Q: The target is SMODS and SLOG-associating 2TM effector domain-containing protein.

Target sequence: MTRDKIEYIASLKYEAEKWRRIGGWGTLISLSALLIDSWFRHIDAASLLFESAVLGGFICCWGGNYDRASKHKRELDAICFALFGKDYESSDLDIIEFNKTELS

Starting binder: DVKEVIREAKRVLRKAKRAIKFLGKKDPKLADRIEKMMKVLEDFIEELKDADDDDDEDEVEKAAILIEEAILRLEHAIFELL

Co-folded model of the target and the binder:
Amino acid sequence: MTRDKIEYIASLKYEAEKWRRIGGWGTLISLSALLIDSWFRHIDAASLLFESAVLGGFICCWGGNYDRASKHKRELDAICFALFGKDYESSDLDIIEFNKTELS
Amino acid sequence: DVKEVIREAKRVLRKAKRAIKFLGKKDPKLADRIEKMMKVLEDFIEELKDADDDDDEDEVEKAAILIEEAILRLEHAIFELL
Repeated sequence: MTRDKIEYIASLKYEAEKWRRIGGWGTLISLSALLIDSWFRHIDAASLLFESAVLGGFICCWGGNYDRASKHKRELDAICFALFGKDYESSDLDIIEFNKTELS
Repeated sequence: DVKEVIREAKRVLRKAKRAIKFLGKKDPKLADRIEKMMKVLEDFIEELKDADDDDDEDEVEKAAILIEEAILRLEHAIFELL
């Protein structure tokens, strides 16, 4: 029961960190494209609006998933403090041993 | 099945070694976490081999589950280092 909860929240944290990085790279790429188009090309207002919307989407993905990852880390820390008296980052071996004990 | 689990575990161990070698100075605390988990995974591989040699199917299943979970934890930690 508790083993499954730790693994589930850990998978949610991992997915959030993955999407945060995608959002970060998407932000860098879309910002660069917008600056190049704005500075070096004559583009119409509709194209500029579209590129700005794409940039906004990646910024939200970046920020939203940063918050999700932080939330899940706090959840894991709370569980690990309750079980092992230390934070999630310090509990790798304790989680592994806990999981081994639950399978017995 | 046992051979496949061991092959996958060794692949992840090699990936972890490379990650520590090239990026370990970036986050020494995380590199230490990865190294400790690598030692645990190596111990689980040995347990799986011993269980397979003894034809203890229950212990083979338990060791395989522990190896798969350790692989996932190790892959997540490697991802954090990158």

All structures and outcomes here are computed predictions, untested by experiment.

Would K62D+L66V bind better or worse than the starting design?

A: Worse, by prediction. On binder helix 3, Leu66 rests against target Lys100 and Leu103, while Lys62 grazes target Leu103 and Ser104. The variant cannot be placed reliably, so its contacts offer no explanation.

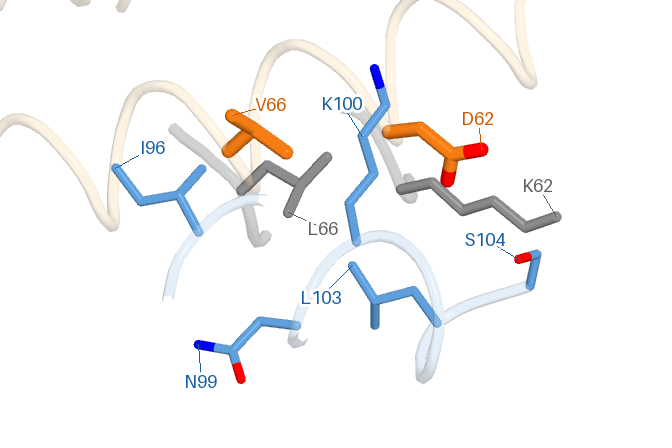
K62D+L66V near target Lys100, Leu103 and Ser104, with old side chains gray, new ones orange and target residues blue. Throughout, dashed lines are the polar contacts of just the one model drawn; only those that persist from model to model count as bonds in the text.

Q: What does K36I+L66I do to binding?

A: It is predicted to impair it. Binder position 36, on helix 2, still meets target Leu93, and position 66 keeps its partners. Binder Glu80 now lies near target Glu89, possibly adding repulsion, but neither swap can be singled out.

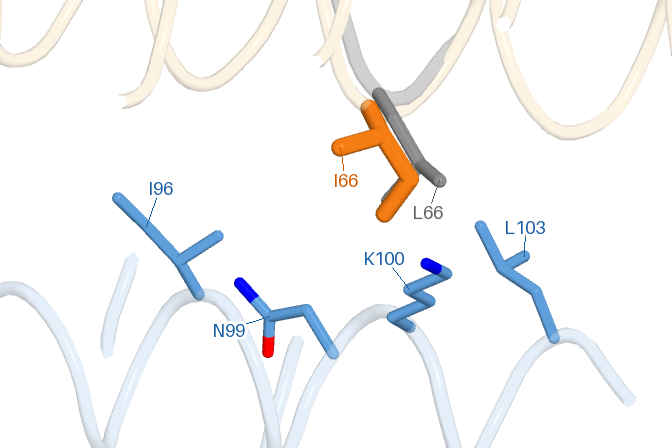
L66I beside target Lys100 and Leu103.

Q: Would you expect R33Y+R73K to destabilise the complex?

A: Yes, probably severely. In the parent, the best design so far, binder Arg33 forms a salt bridge with target Asp92 and hydrogen-bonds to the backbone of Glu89. Binder Arg73 engages target Glu7, Tyr88 and Ile95. These networks may depend on arginine, though the variant has no dependable pose.

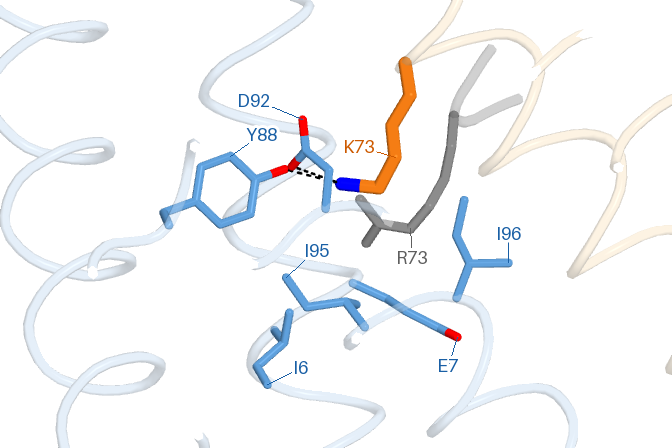
R73K among target Glu7, Tyr88, Asp92 and Ile95.

Q: Does K62I+F79Q bind better or worse than the parent?

A: Worse, in the model. Binder Ile62 settles against target Leu103. However, binder Phe79 lies across target Tyr14, Glu17, Lys18 and Arg21, and glutamine, despite hydrogen-bonding to Glu17, covers less. Binder Arg73 also loses its bridge to target Glu7. Either loss could contribute.

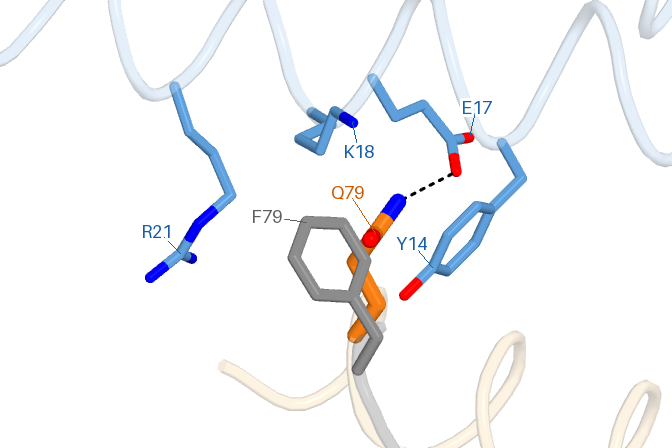
F79Q beside target Tyr14, Glu17, Lys18 and Arg21.

Q: How does E69S affect binding?

A: It enhances predicted binding. Glu69, on binder helix 3, pairs with target Arg3 but sits near negatively charged Glu7. Serine hydrogen-bonds to Glu7 and keeps the bond to target Asn99. Relieving repulsion apparently outweighs losing both the Arg3 bridge and binder Arg73's bridge to Glu7. This variant becomes the parent.

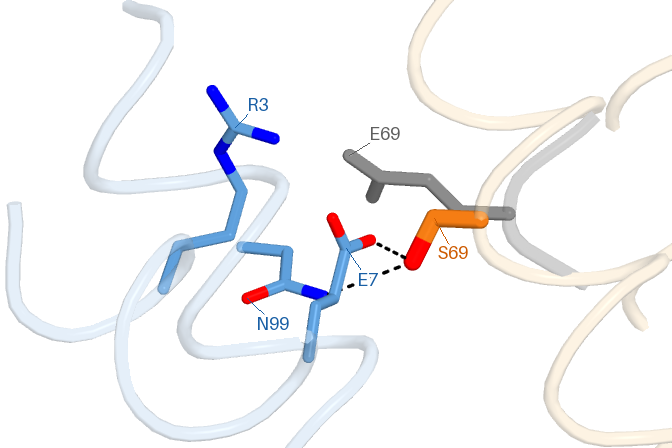
E69S among target Arg3, Glu7 and Asn99.

Q: Would F79Y+L82Y destabilise the complex?

A: Yes, likely by a lot. Binder Tyr79 keeps phenylalanine's contacts, and position 82, at the binder's tip, still only brushes target Arg21. The contacts do not explain the drop.

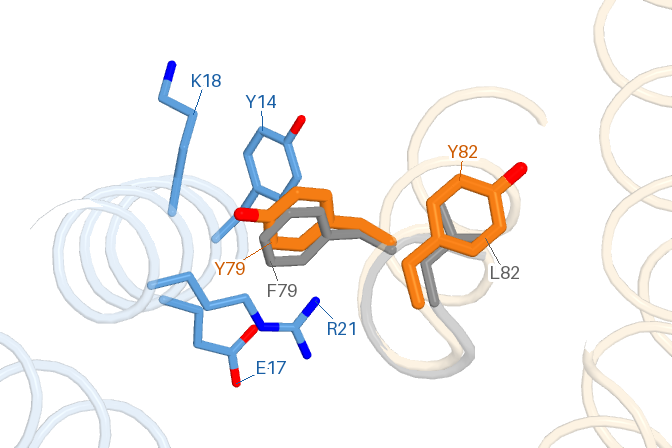
F79Y+L82Y near target Tyr14 and Arg21.

Q: Is K36N+R73H better or worse than the parent?

A: Its predicted binding is far worse. Binder Asn36 still touches target Leu93. In this parent, binder Arg73 hydrogen-bonds to target Tyr88 and bridges to Asp92, whereas the shorter, mostly neutral histidine keeps only the contact with Ile95. That loss is a plausible cause, though this step does not isolate it.

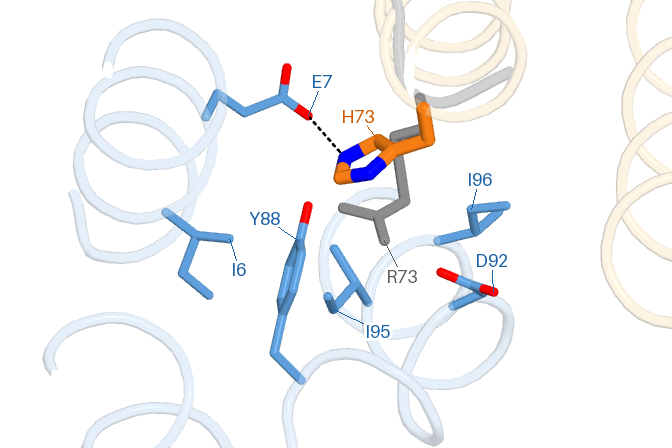
R73H among target Tyr88, Asp92 and Ile95.

Q: What does K36N+M37N do to binding?

A: It is expected to weaken it. Binder Asn36 lets go of target Leu93, and binder Asn37 replaces methionine's packing against target Asp92 with a hydrogen bond. Nearby, binder Arg33 loses its bond to target Glu89, so the new bond may not repay the losses.

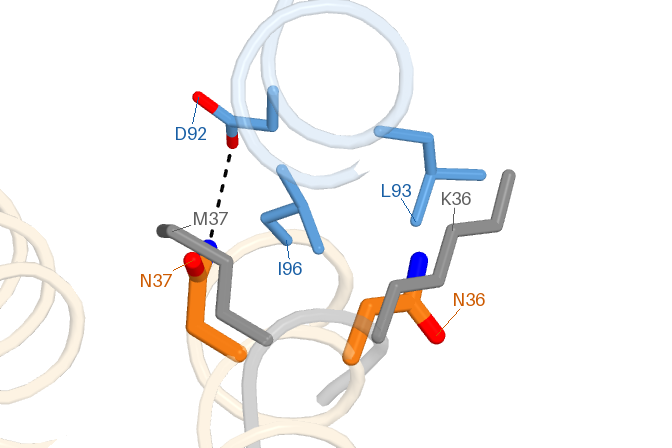
K36N+M37N beside target Asp92, Leu93 and Ile96.

Q: Would E4M destabilise the complex?

A: No, stability likely stays the same. Position 4 is on binder helix 1, where neither side chain makes lasting contact with the target.

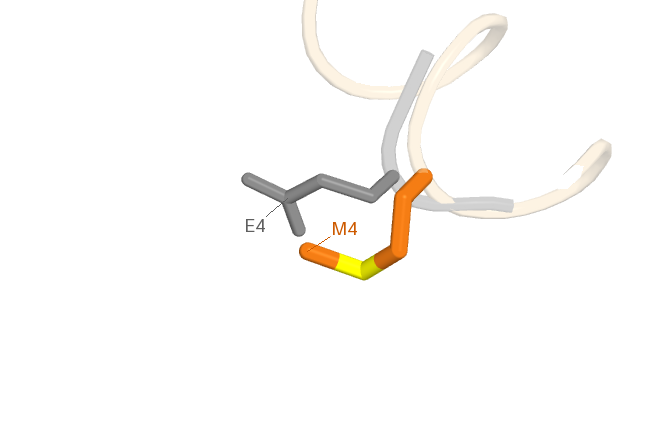
E4M, with no target residue close enough to draw.

Q: Does K36N alone bind better or worse?

A: Neither; the prediction is about the same. The contact with target Leu93 disappears, suggesting that binder Lys36 contributes little.

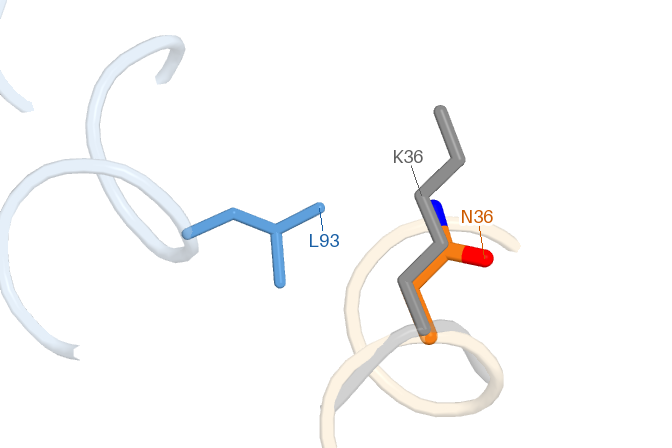
K36N near target Leu93.

Q: Explain what K36L+L82Q does to binding.

A: It leaves modelled binding essentially unchanged. Binder Leu36 leans on target Leu93 as lysine does, and binder Gln82 skims target Arg21 as leucine does. An added contact between binder Phe44 and target Lys100 brings no evident benefit, and the parent stays.

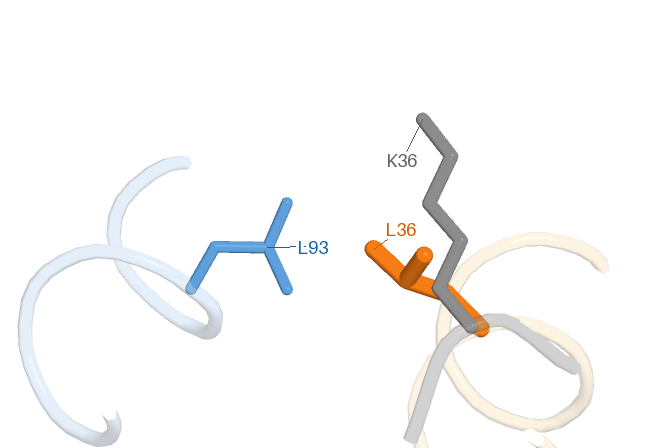
K36L near target Leu93.

Q: Would you expect K36W to destabilise the complex?

A: Yes, the predicted loss is large. Binder Trp36 still contacts target Leu93, so the contacts give no reason. Since lysine, asparagine and leucine are tolerated, the bulky ring may fit poorly.

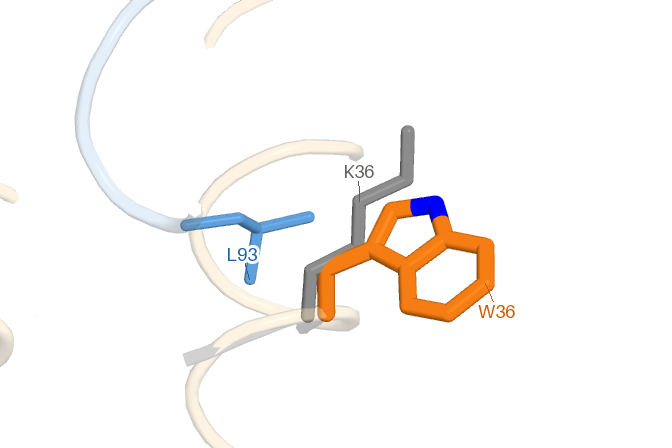
K36W near target Leu93.

Q: Would M37N alone bind better or worse?

A: Worse, as computed. Binder Asn37 again hydrogen-bonds to target Asp92, while binder Arg33 and Arg73 lose their hydrogen bonds to target Glu89 and Tyr88, respectively. Methionine's nonpolar packing may help keep this polar network in place.

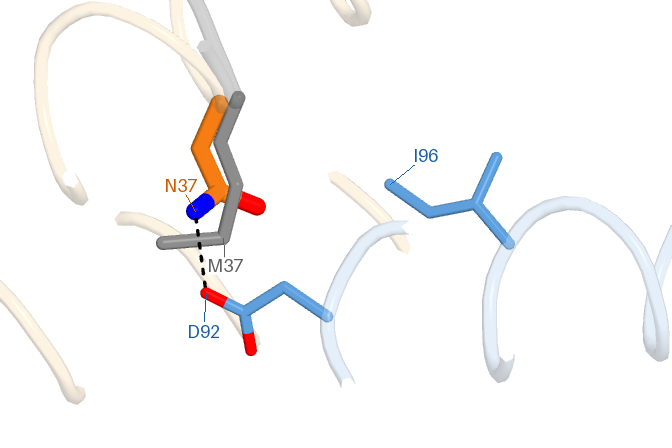
M37N beside target Asp92 and Ile96.

Q: How does E47R+L66F affect binding?

A: It greatly impairs predicted binding. Binder Glu47 forms a salt bridge with target Lys100, and binder Leu66 fits against target Asn99, Lys100 and Leu103. Arginine could repel that lysine and phenylalanine could crowd the site, but the variant's placement is too uncertain to tell.

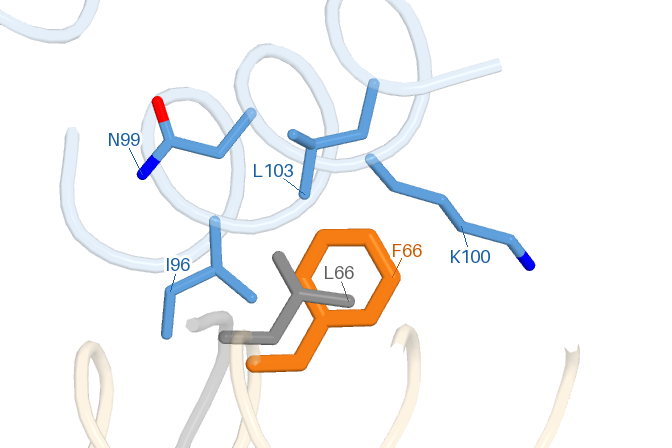
L66F near target Asn99, Lys100 and Leu103.

Q: Would A70V+L72R destabilise the complex?

A: No, it is likely stabilised. Neither Ala70 nor Leu72, on binder helix 3, holds a steady target contact. Valine reaches target Ile96, and arginine forms a salt bridge with target Glu7. Both suit their partners, though their contributions cannot be separated. The pair joins E69S in the parent.

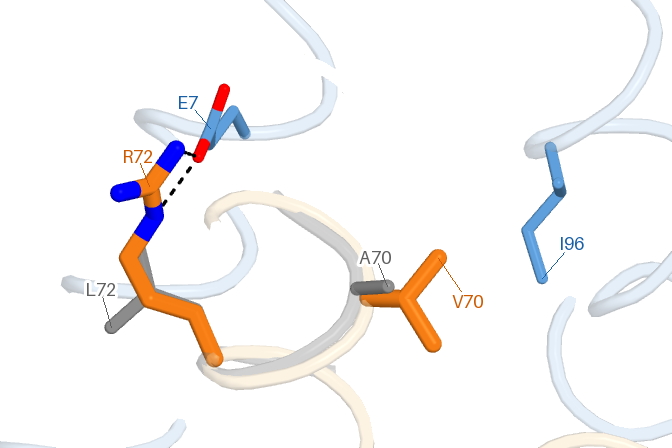
A70V+L72R with target Ile96 and Glu7.

Q: On this parent, does K36N+R73H bind better or worse?

A: Worse, by prediction. Binder Asn36 hardly reaches target Leu93. Binder His73 touches target Tyr88 and hydrogen-bonds to Asp92, probably a poor substitute for arginine's salt bridge and its bond to Tyr88.

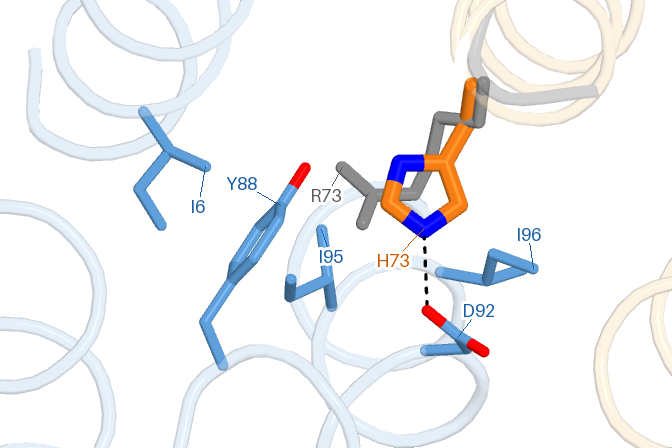
R73H beside target Tyr88, Asp92 and Ile95.

Q: What does R73H do by itself?

A: It sharply impairs predicted binding. Histidine only grazes target Tyr88 and Ile95, with no hydrogen bond or salt bridge, suggesting that arginine's reach and charge matter. The previous step's milder loss may reflect histidine's bond to target Asp92, though why that accompanies K36N is unclear.

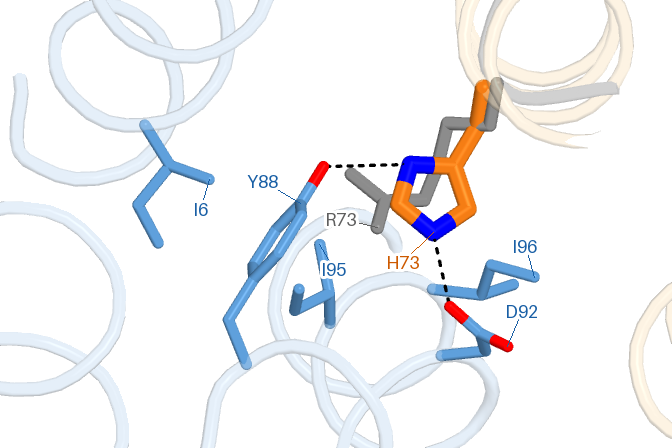
R73H near target Tyr88, Asp92 and Ile95.

Q: Which design is best overall?

A: The one carrying E69S+A70V+L72R, predicted to bind far better than the start, with a confidently modelled interface.

Its sequence: DVKEVIREAKRVLRKAKRAIKFLGKKDPKLADRIEKMMKVLEDFIEELKDADDDDDEDEVEKAAILIESVIRRLEHAIFELL

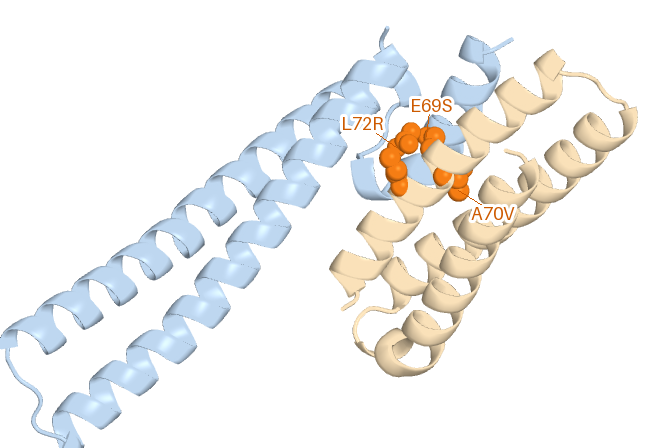
The final complex, with the target pale blue, the binder pale orange and the E69S+A70V+L72R side chains as orange spheres.

Q: What does this target want from a binder?

A: The predictions favor an interface built on binder helices 2 and 3. The clearest preferences are Arg73 for target Tyr88 and Asp92, methionine over asparagine at 37, and a small, neutral hydrogen-bonding residue at 69, facing target Asn99. As a pair, Val70 against target Ile96 and Arg72 opposite target Glu7 also help.

Combined swaps suggest, less firmly, keeping binder Arg33 and Glu47 for their salt bridges, Leu66 for packing against target Leu103, and Phe79 for the patch around target Tyr14. Binder position 36 accepts several side chains, but the predictions favor avoiding tryptophan there, along with histidine at 73 and a negative charge at 69 beside target Glu7.